Antibody mutations at the surface of a DUF3221 protein

One loop tyrosine stands out on this target, a DUF3221 domain-containing protein from Bacillaceae, because both chains of the starting antibody Fv gather around it. Beside it run strands that mix hydrophobic side chains with glutamates. The structures and binding outcomes here are all computer predictions, not measurements.

Target: MKKYLIFSFILFFLLPTGCSVKGEYDIKGTVMEVESSSILVEDEKLGLIWLSLPDGTDGRDFEKGQSVTVWTDGKVRESYPLQGTALNIEIIK

Starting Fv: VH: QVQLQQSGPRLVRPSQTLSLTCAISGDSDESDAAYWSWIRQSPSRGLEWLGRTFAYLSGINKYAVSVESRITVNPDTSRNQFTLQLNSVTPEDTALYYCARETFPSPDGQHEDYWGQGTLVTVSS VL: QSALTQPASVSGSPGQSITISCTGTSSDEGRGMRVHWYQQHPDKAPKVLLYEGDNRASGVSSRFSGSKSGNTASLTISGLQAEDQADYHCQSNSGPGLWVFGGGTKLTVL

Folding the sequences together gives this model.
């Protein structure tokens, strides 16, 4: 997975520098639905994808219509909608 | 059971605006996450997706390139309806028009895809 | 806008398996061509069989299955029955301007 290659936590490179090493987002799209543990996003390339949220994140803190960028673990289950795992989500302002 | 009922004129003159309405009834689950779409069908072109809206967010509409300069799809969530407006019609817009609604339940839910009965619209002088 | 190519017709005998192809000009970045498949009997609205590949709609027989490779999606109907005689359409629902139907395939059951 992309996150394993960066070593960004290790170290001390993290204290000022490693924390800035975040790869390009995996998904950019519009929030179409929200649940407590997941959000539905419409990505222009992938289409509809349900994203399970990291611990401590409540999907109901997002709103339908928001634009977001999402970093995932790279795994996608080919259901309809697709299903994946969000590692980080940023609202585009 | 969800039902889509279409209404609107069946004869429209060239250069006018075609307007159709799709009313949704029987939805006991009140799922808000849905695509509301218009599709048409003709012998020469087969099925053509025209466009869709998201039920509560009209600003994220998508339209087929072939009609994007002439089409508007408007949700009316207070009446659980949505409309098609296609401007500047020509005889090539003669077709059987369908509305459709596709819902996106939570990952454990059931997918639903319902179509209206179809409205044959003729564009002619 | 990308075109989706389907054979105009296919035929088979009861009990056989048949496959209908749907070929586009692009794929979903290594995930293959993902389409919906619709069945349409005469004078009726289309009915979805499969969502985005092989996700069967509720109540659809397991005789209907989907597959994909590169820019081609395929619908396979096994154990062909007389009631399967209909038109079949694929629809792309990914990418900008790729919300299109294929030209349709008439299945005749002999």
């Amino acid at each position: 997975m992309k996150k394993y290659l960066i070593f960004s936590f290790i170290l001390f490179f993290l204290l000022p520098t490693g924390c800035s090493v975040k790869g390009e987002y995996d998904i950019k799209g519009t929030v179409m639905e929200v649940e407590s543990s997941s959000i539905l996003v419409e990505d222009e390339k992938l289409g509809l994808i349900w994203l399970s949220l990291p611990d401590g994140t409540d999907g109901r803190d997002f709103e339908k219509g928001q634009s977001v960028t999402v970093w995932t673990d790279g795994k996608v289950r080919e259901s309809y909608p697709l299903q994946g795992t969000a590692l980080n989500i940023e609202i585009i302002k | 059971q969800v039902q889509l009922q279409q209404s609107g004129p069946r004869l429209v003159r060239p250069s006018q605006t075609l307007s159709l309405t799709c009313a949704i009834s029987g939805d006991s689950d009140e799922s808000d996450a849905a695509y509301w779409s218009w599709i048409r069908q003709s012998p020469s072109r087969g099925l053509e997706w025209l466009g869709r809206t998201f039920a509560y967010l009209s600003g994220i509409n998508k339209y087929a390139v072939s009609v994007e300069s002439r089409i508007t799809v408007n949700p009316d969530t207070s009446r659980n309806q949505f409309t098609l407006q296609l401007n500047s019609v020509t005889p090539e817009d003669t077709a059987l028009y369908y509305c459709a609604r596709e819902t996106f339940p939570s990952p454990d839910g059931q997918h639903e895809d319902y179509w209206g009965q179809g409205t044959l619209v003729t564009v002619s002088s | 806008q990308s075109a989706l190519t389907q054979p105009a017709s296919v035929s088979g005998s009861p009990g056989q398996s048949i496959t209908i192809s749907c070929t586009g000009t692009s794929s979903d970045e290594g995930r293959g061509m993902r389409v919906h498949w619709y069945q349409q009997h005469p004078d009726k609205a289309p009915k979805v069989l499969l969502y985005e590949g092989d996700n069967r709609a509720s109540g659809v027989s397991s005789r209907f299955s989907g597959s994909k490779s590169g820019n081609t999606a395929s619908l396979t109907i096994s154990g062909l029955q007389a009631e399967d005689q209909a038109d079949y359409h694929c629809q792309s629902n990914s990418g900008p301007g790729l919300w299109v139907f294929g030209g349709g395939t008439k299945l005749t059951v002999l």

Numbering is sequential along each chain, with no antibody scheme, and makes that tyrosine target Tyr80. Each mutant is built on and compared with the baseline, the best design so far.

1. Heavy-chain Asp32Ile and Tyr35Lys come with light-chain Pro96Lys. The aspartate grazes target Glu33, the tyrosine hydrogen-bonds to target Glu42 and lies against Leu48, and the proline has no steady partner. In the model, the combination appears to impair binding severely. No reliable pose emerges; losing the well-connected tyrosine is a plausible cause, but it is not isolated.

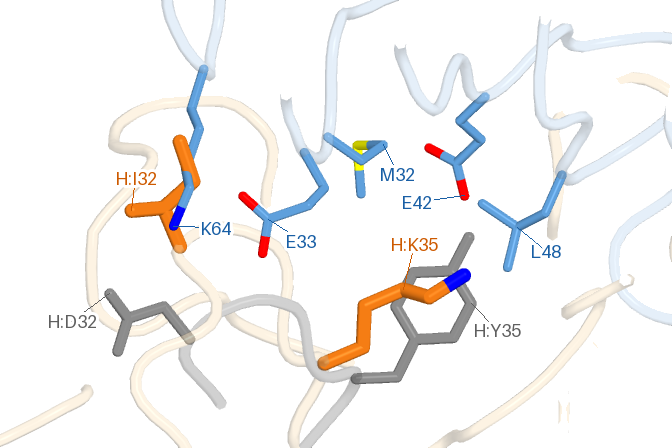
Heavy-chain Tyr35Lys and Asp32Ile laid onto the baseline pose near target Glu33, Glu42 and Leu48, with old side chains gray, new ones orange and target residues blue. Here and below, any dashes link polar atoms that lie close in one sampled model; the discussion ignores those that don't recur across predictions.

2. Heavy-chain Tyr35Phe removes only the hydroxyl from the ring that meets target Glu42 and Leu48. What it produces is weaker predicted binding. The pose shifts, the ring settles against target Met32, and heavy-chain Glu102 lets go of target Tyr80. The hydroxyl probably helps hold the interface in register.

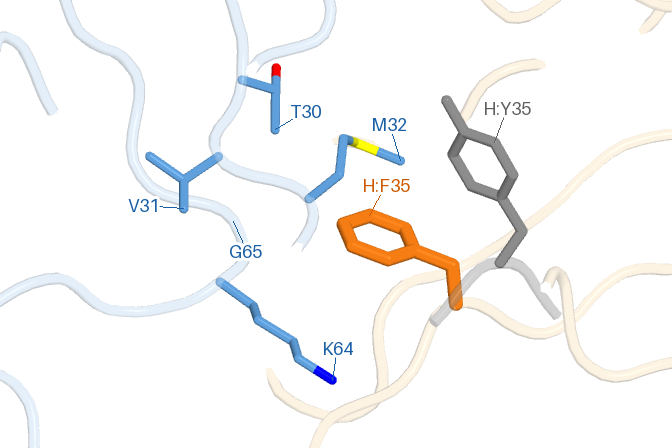
Heavy-chain Tyr35Phe near target Met32 and Lys64, with the baseline laid onto the mutant's pose.

3. Light-chain Glu52Met replaces an acid resting against target Tyr80. As a variant of the baseline, it is predicted to bind about equally well, and is not kept. Methionine leans on the same tyrosine, suggesting that this contact needs no charge.

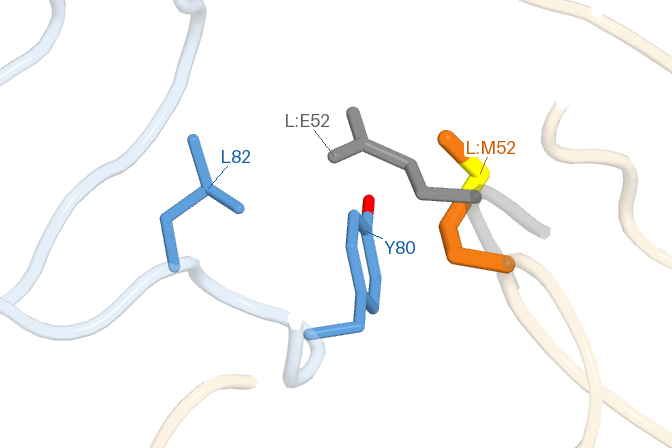
Light-chain Glu52Met with target Tyr80 and Leu82.

4. Light-chain His36Trp enlarges another neighbor of target Tyr80. This appears to impair modelled binding. Tryptophan keeps the contact, but heavy-chain Glu102 no longer presses against that tyrosine, and heavy-chain His111 loses its hydrogen bond to the tyrosine's backbone. The larger ring may crowd an already full pocket.

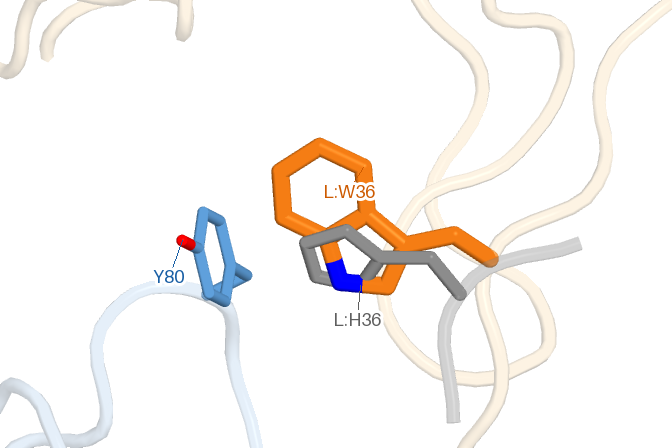
Light-chain His36Trp with target Tyr80.

5. Heavy-chain Leu57Gln puts an amide where leucine lies along target Lys64. What it produces is essentially unaltered predicted binding, so the baseline stays. Glutamine only brushes the lysine, and the hydrogen bond from heavy-chain His111 to target Tyr80 disappears, so neither interaction seems critical.

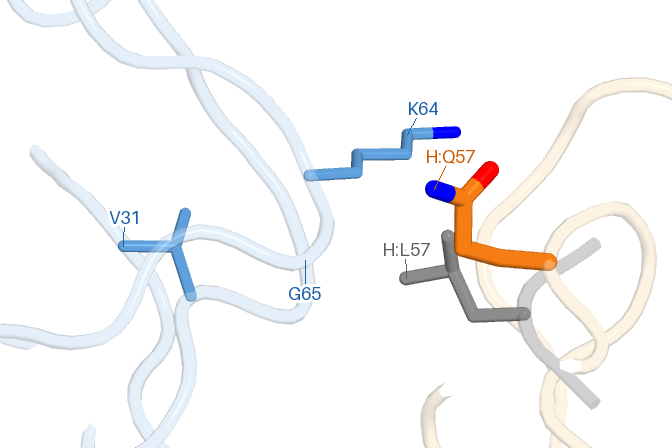
Heavy-chain Leu57Gln with target Val31, Lys64 and Gly65.

6. Heavy-chain Ile60Leu moves the branch point of a side chain touching target Met32. The mutant is a weaker predicted binder than the baseline. Leucine retains that contact and reaches target Thr30, while hydrogen bonds to the target backbone at Leu46 and Tyr80 lapse. Each has lapsed harmlessly before, so the contacts offer no clear explanation.

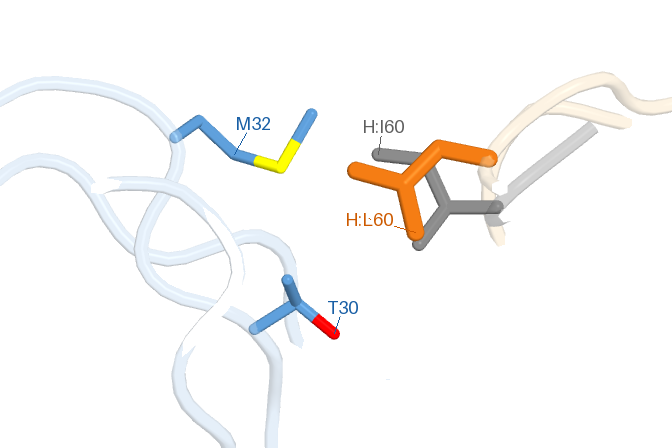
Heavy-chain Ile60Leu with target Thr30 and Met32.

7. Heavy-chain Phe104Pro replaces the CDR-H3 ring that spans target Leu48, Tyr80 and Pro81. It appears to impair predicted binding greatly, leaving no convincing pose. Proline removes a broad hydrophobic surface and restricts the backbone, and either could be responsible.

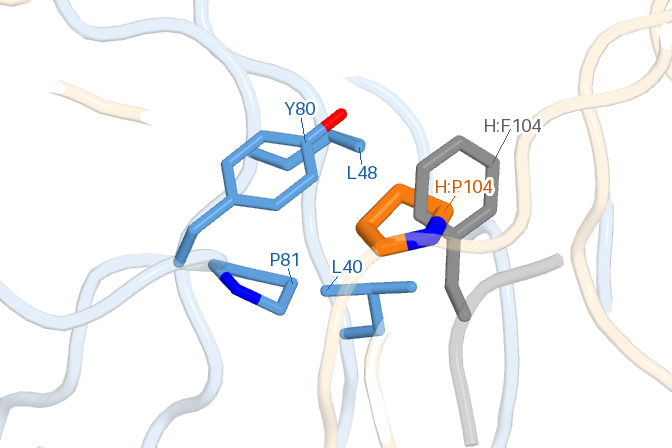
Heavy-chain Phe104Pro laid onto the baseline pose, with target Leu40, Leu48, Tyr80 and Pro81.

8. Heavy-chain Tyr35Leu and Phe54Val accompany light-chain Asn55Glu. The tyrosine bonds to target Glu42, the phenylalanine covers target Met32, and the asparagine hydrogen-bonds to the backbone of target Glu78. What they produce is far weaker computed binding, with no dependable pose. Leucine cannot replace the tyrosine's hydrogen bond, and the new acid may repel target Glu78, but these effects cannot be separated.

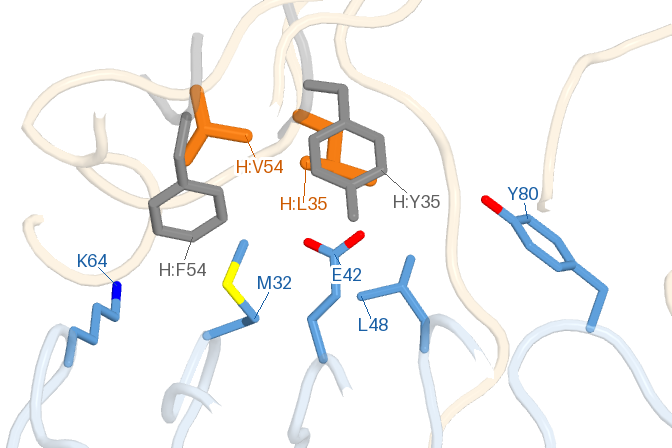
Heavy-chain Tyr35Leu and Phe54Val with target Met32, Glu42 and Leu48.

9. Heavy-chain Ala33Met lengthens a small CDR-H1 side chain tucked against target Glu33. As a variant of the baseline, it is expected to bind far more weakly. The antibody cannot be placed with confidence, perhaps because this close approach leaves room for little more than a methyl group.

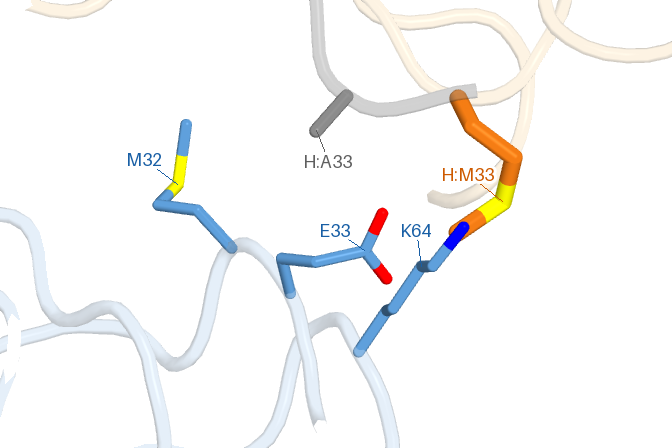
Heavy-chain Ala33Met laid onto the baseline pose, with target Met32, Glu33 and Lys64.

10. Heavy-chain Arg52Ala joins light-chain Glu52Ser and Ser94Gly. The arginine forms a salt bridge with target Glu42, the glutamate touches target Tyr80, and the serine skims target Lys45. Together they appear to impair predicted binding. The new serine still meets target Tyr80, whereas alanine and glycine have no steady partners. The missing salt bridge is the likeliest cause, though it is not tested alone.

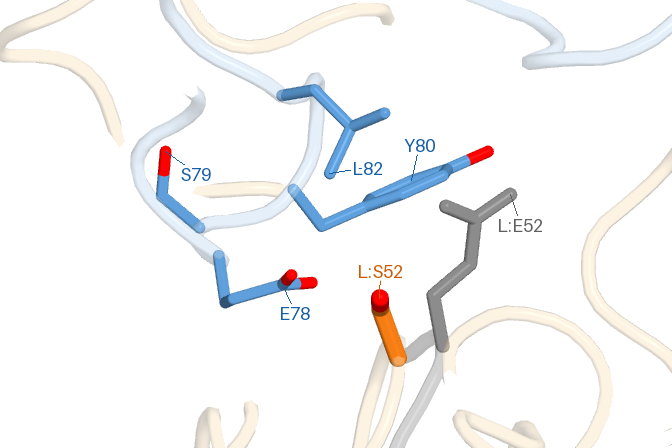
Light-chain Glu52Ser with target Glu78, Ser79, Tyr80 and Leu82.

11. Heavy-chain His111Val changes a residue that sits against target Tyr80 and Pro81 and hydrogen-bonds to the tyrosine's backbone. What it produces is much weaker modelled binding, without a trustworthy pose. Mutant 5 gives up that bond at no evident cost, so valine's branched shape may be the greater problem.

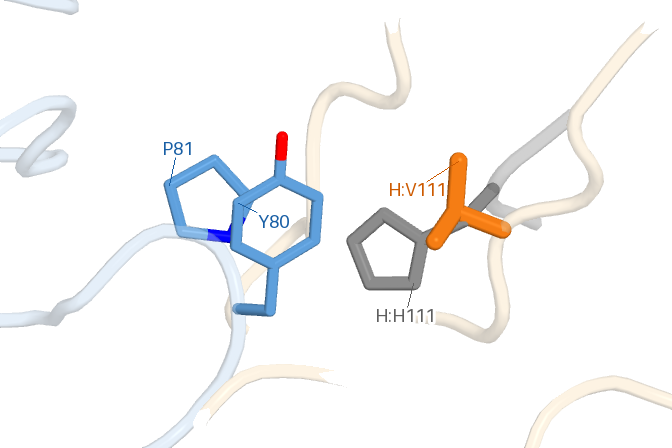
Heavy-chain His111Val laid onto the baseline pose, with target Tyr80 and Pro81.

12. Heavy-chain Tyr35Arg puts a positive charge where the tyrosine engages target Glu42 and Leu48. This mutant is a far weaker predicted binder than the baseline, and no credible pose forms. A complementary charge apparently cannot substitute for a rigid ring that both packs and positions a hydroxyl.

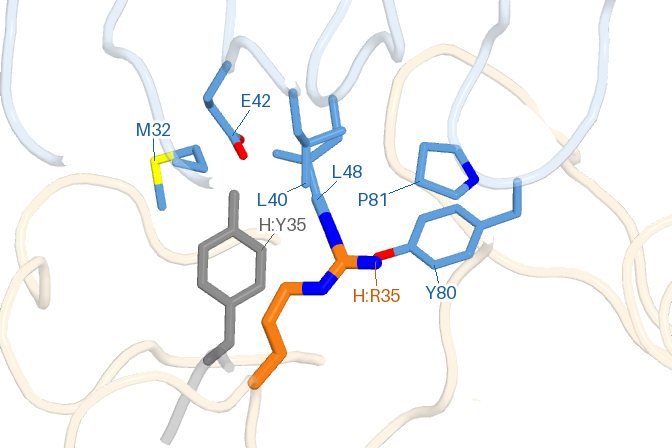
Heavy-chain Tyr35Arg with target Met32, Leu40, Glu42 and Leu48.

13. Light-chain Asn93Arg lengthens a CDR-L3 residue that scarcely reaches target Tyr80. It appears to improve predicted binding and becomes the baseline. Arginine hydrogen-bonds to the tyrosine, while light-chain Arg34 trades its bond to target Leu46 for one to the Ser79 backbone and takes over the salt bridge to target Glu78 from light-chain Lys68. Both the longer reach and this rearrangement may contribute.

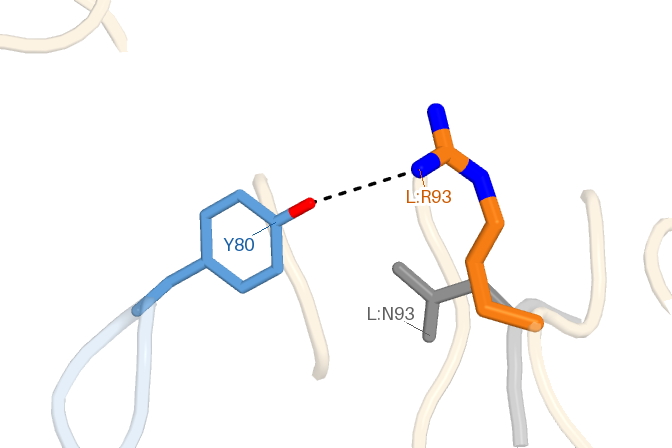
Light-chain Asn93Arg with target Tyr80.

14. Heavy-chain Pro105Lys and Pro107Ala come with light-chain Arg34Asn. The first proline grazes target Glu35, the second rests on target Trp50 with a backbone bond to Gln83, and the arginine holds target Glu78, Ser79 and Leu82. What they produce is far weaker predicted binding, and the pose becomes uncertain. A looser CDR-H3 or the missing salt bridge could account for it.

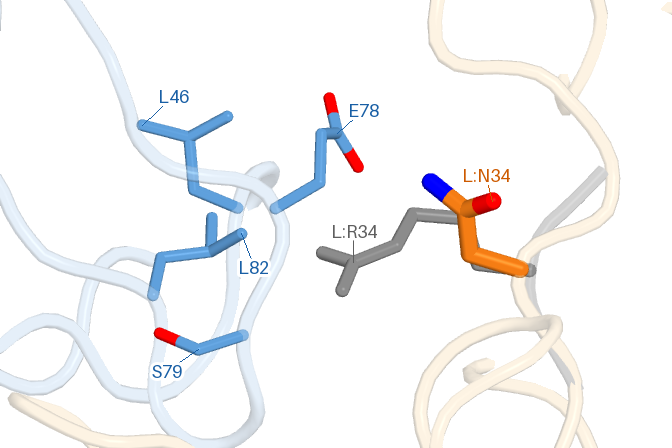
Light-chain Arg34Asn laid onto the baseline pose, with target Leu46, Glu78, Ser79 and Leu82.

15. Heavy-chain Leu57Ser and Pro105Leu accompany light-chain Asn55Glu. The original residues respectively touch target Lys64, skim target Glu35, and lie against target Ser79 and Tyr80. As a variant of the baseline, this is a much weaker computed binder. Serine meets target Gly65 and the new leucine's backbone bonds to target Trp50, but glutamate has no steady contact and light-chain Tyr51 leaves target Tyr80. As in mutant 8, an acid near target Glu78 is suspect but unproven.

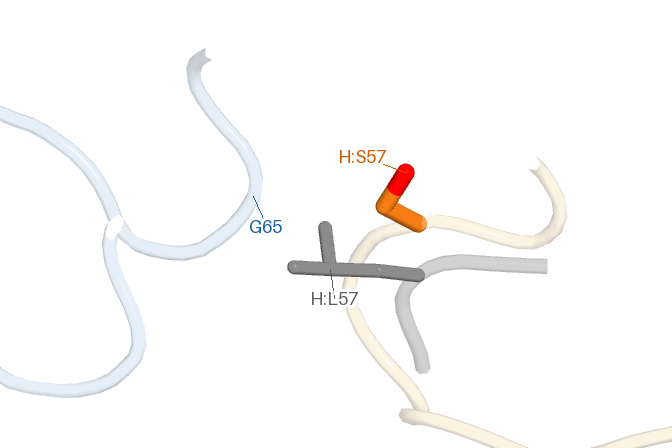
Heavy-chain Leu57Ser near target Gly65, with the baseline laid onto the mutant's pose.

16. Heavy-chain Phe54Val and His111Pro join light-chain Gly32Tyr. The phenylalanine covers target Met32, the histidine now simply rests on target Tyr80, and the glycine has no steady partner. The combination appears to improve modelled binding and is carried forward. Valine and proline keep those contacts, and the new tyrosine finds none. Heavy-chain Phe104 moves from target Tyr80 and Pro81 to Met32, and the backbone of heavy-chain Pro105 bonds to target Trp50. Proline may favor a CDR-H3 shape that the valine of mutant 11 does not, but the baselines differ and no single mutation can take the credit.

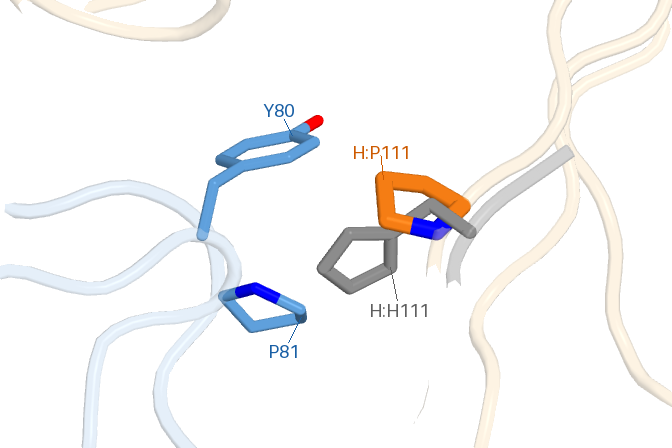
Heavy-chain His111Pro with target Tyr80 and Pro81.

Mutant 16 is the best design, carrying heavy-chain Phe54Val and His111Pro with light-chain Gly32Tyr and Asn93Arg. It is predicted to bind far better than the start, with moderate confidence in its interface.

Final Fv: VH: QVQLQQSGPRLVRPSQTLSLTCAISGDSDESDAAYWSWIRQSPSRGLEWLGRTVAYLSGINKYAVSVESRITVNPDTSRNQFTLQLNSVTPEDTALYYCARETFPSPDGQPEDYWGQGTLVTVSS VL: QSALTQPASVSGSPGQSITISCTGTSSDEGRYMRVHWYQQHPDKAPKVLLYEGDNRASGVSSRFSGSKSGNTASLTISGLQAEDQADYHCQSRSGPGLWVFGGGTKLTVL

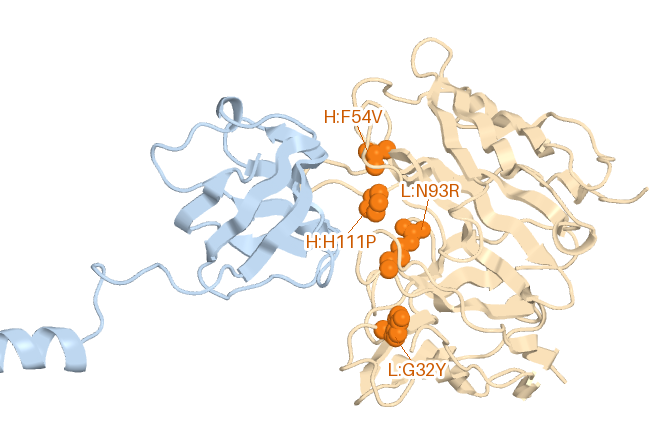
The final complex, with the target pale blue, the antibody pale orange and side chains that differ from the start as orange spheres.

The predictions favor a snug enclosure of target Tyr80 by heavy-chain Glu102 and Pro111 and light-chain His36, Tyr51, Glu52 and Asn55, with methionine tolerated at light-chain 52. They also favor light-chain Arg93, although its hydrogen bond is not evident in the final model. On the strands, target Glu42 is best served by the hydroxyl of heavy-chain Tyr35 and probably the charge of heavy-chain Arg52. Target Met32, Leu40, Leu48 and Trp50 take hydrophobic cover from heavy-chain Val54, Leu57, Ile60, Phe104 and Pro107.

The predictions argue against replacing heavy-chain Tyr35, against extra bulk at heavy-chain 33 or light-chain 36, and against heavy-chain Ile60Leu, Phe104Pro and His111Val. Less firmly, since they appear only in combinations, an acid at light-chain 55 and the loss of light-chain Arg34 or heavy-chain Pro105 and Pro107 are also disfavored.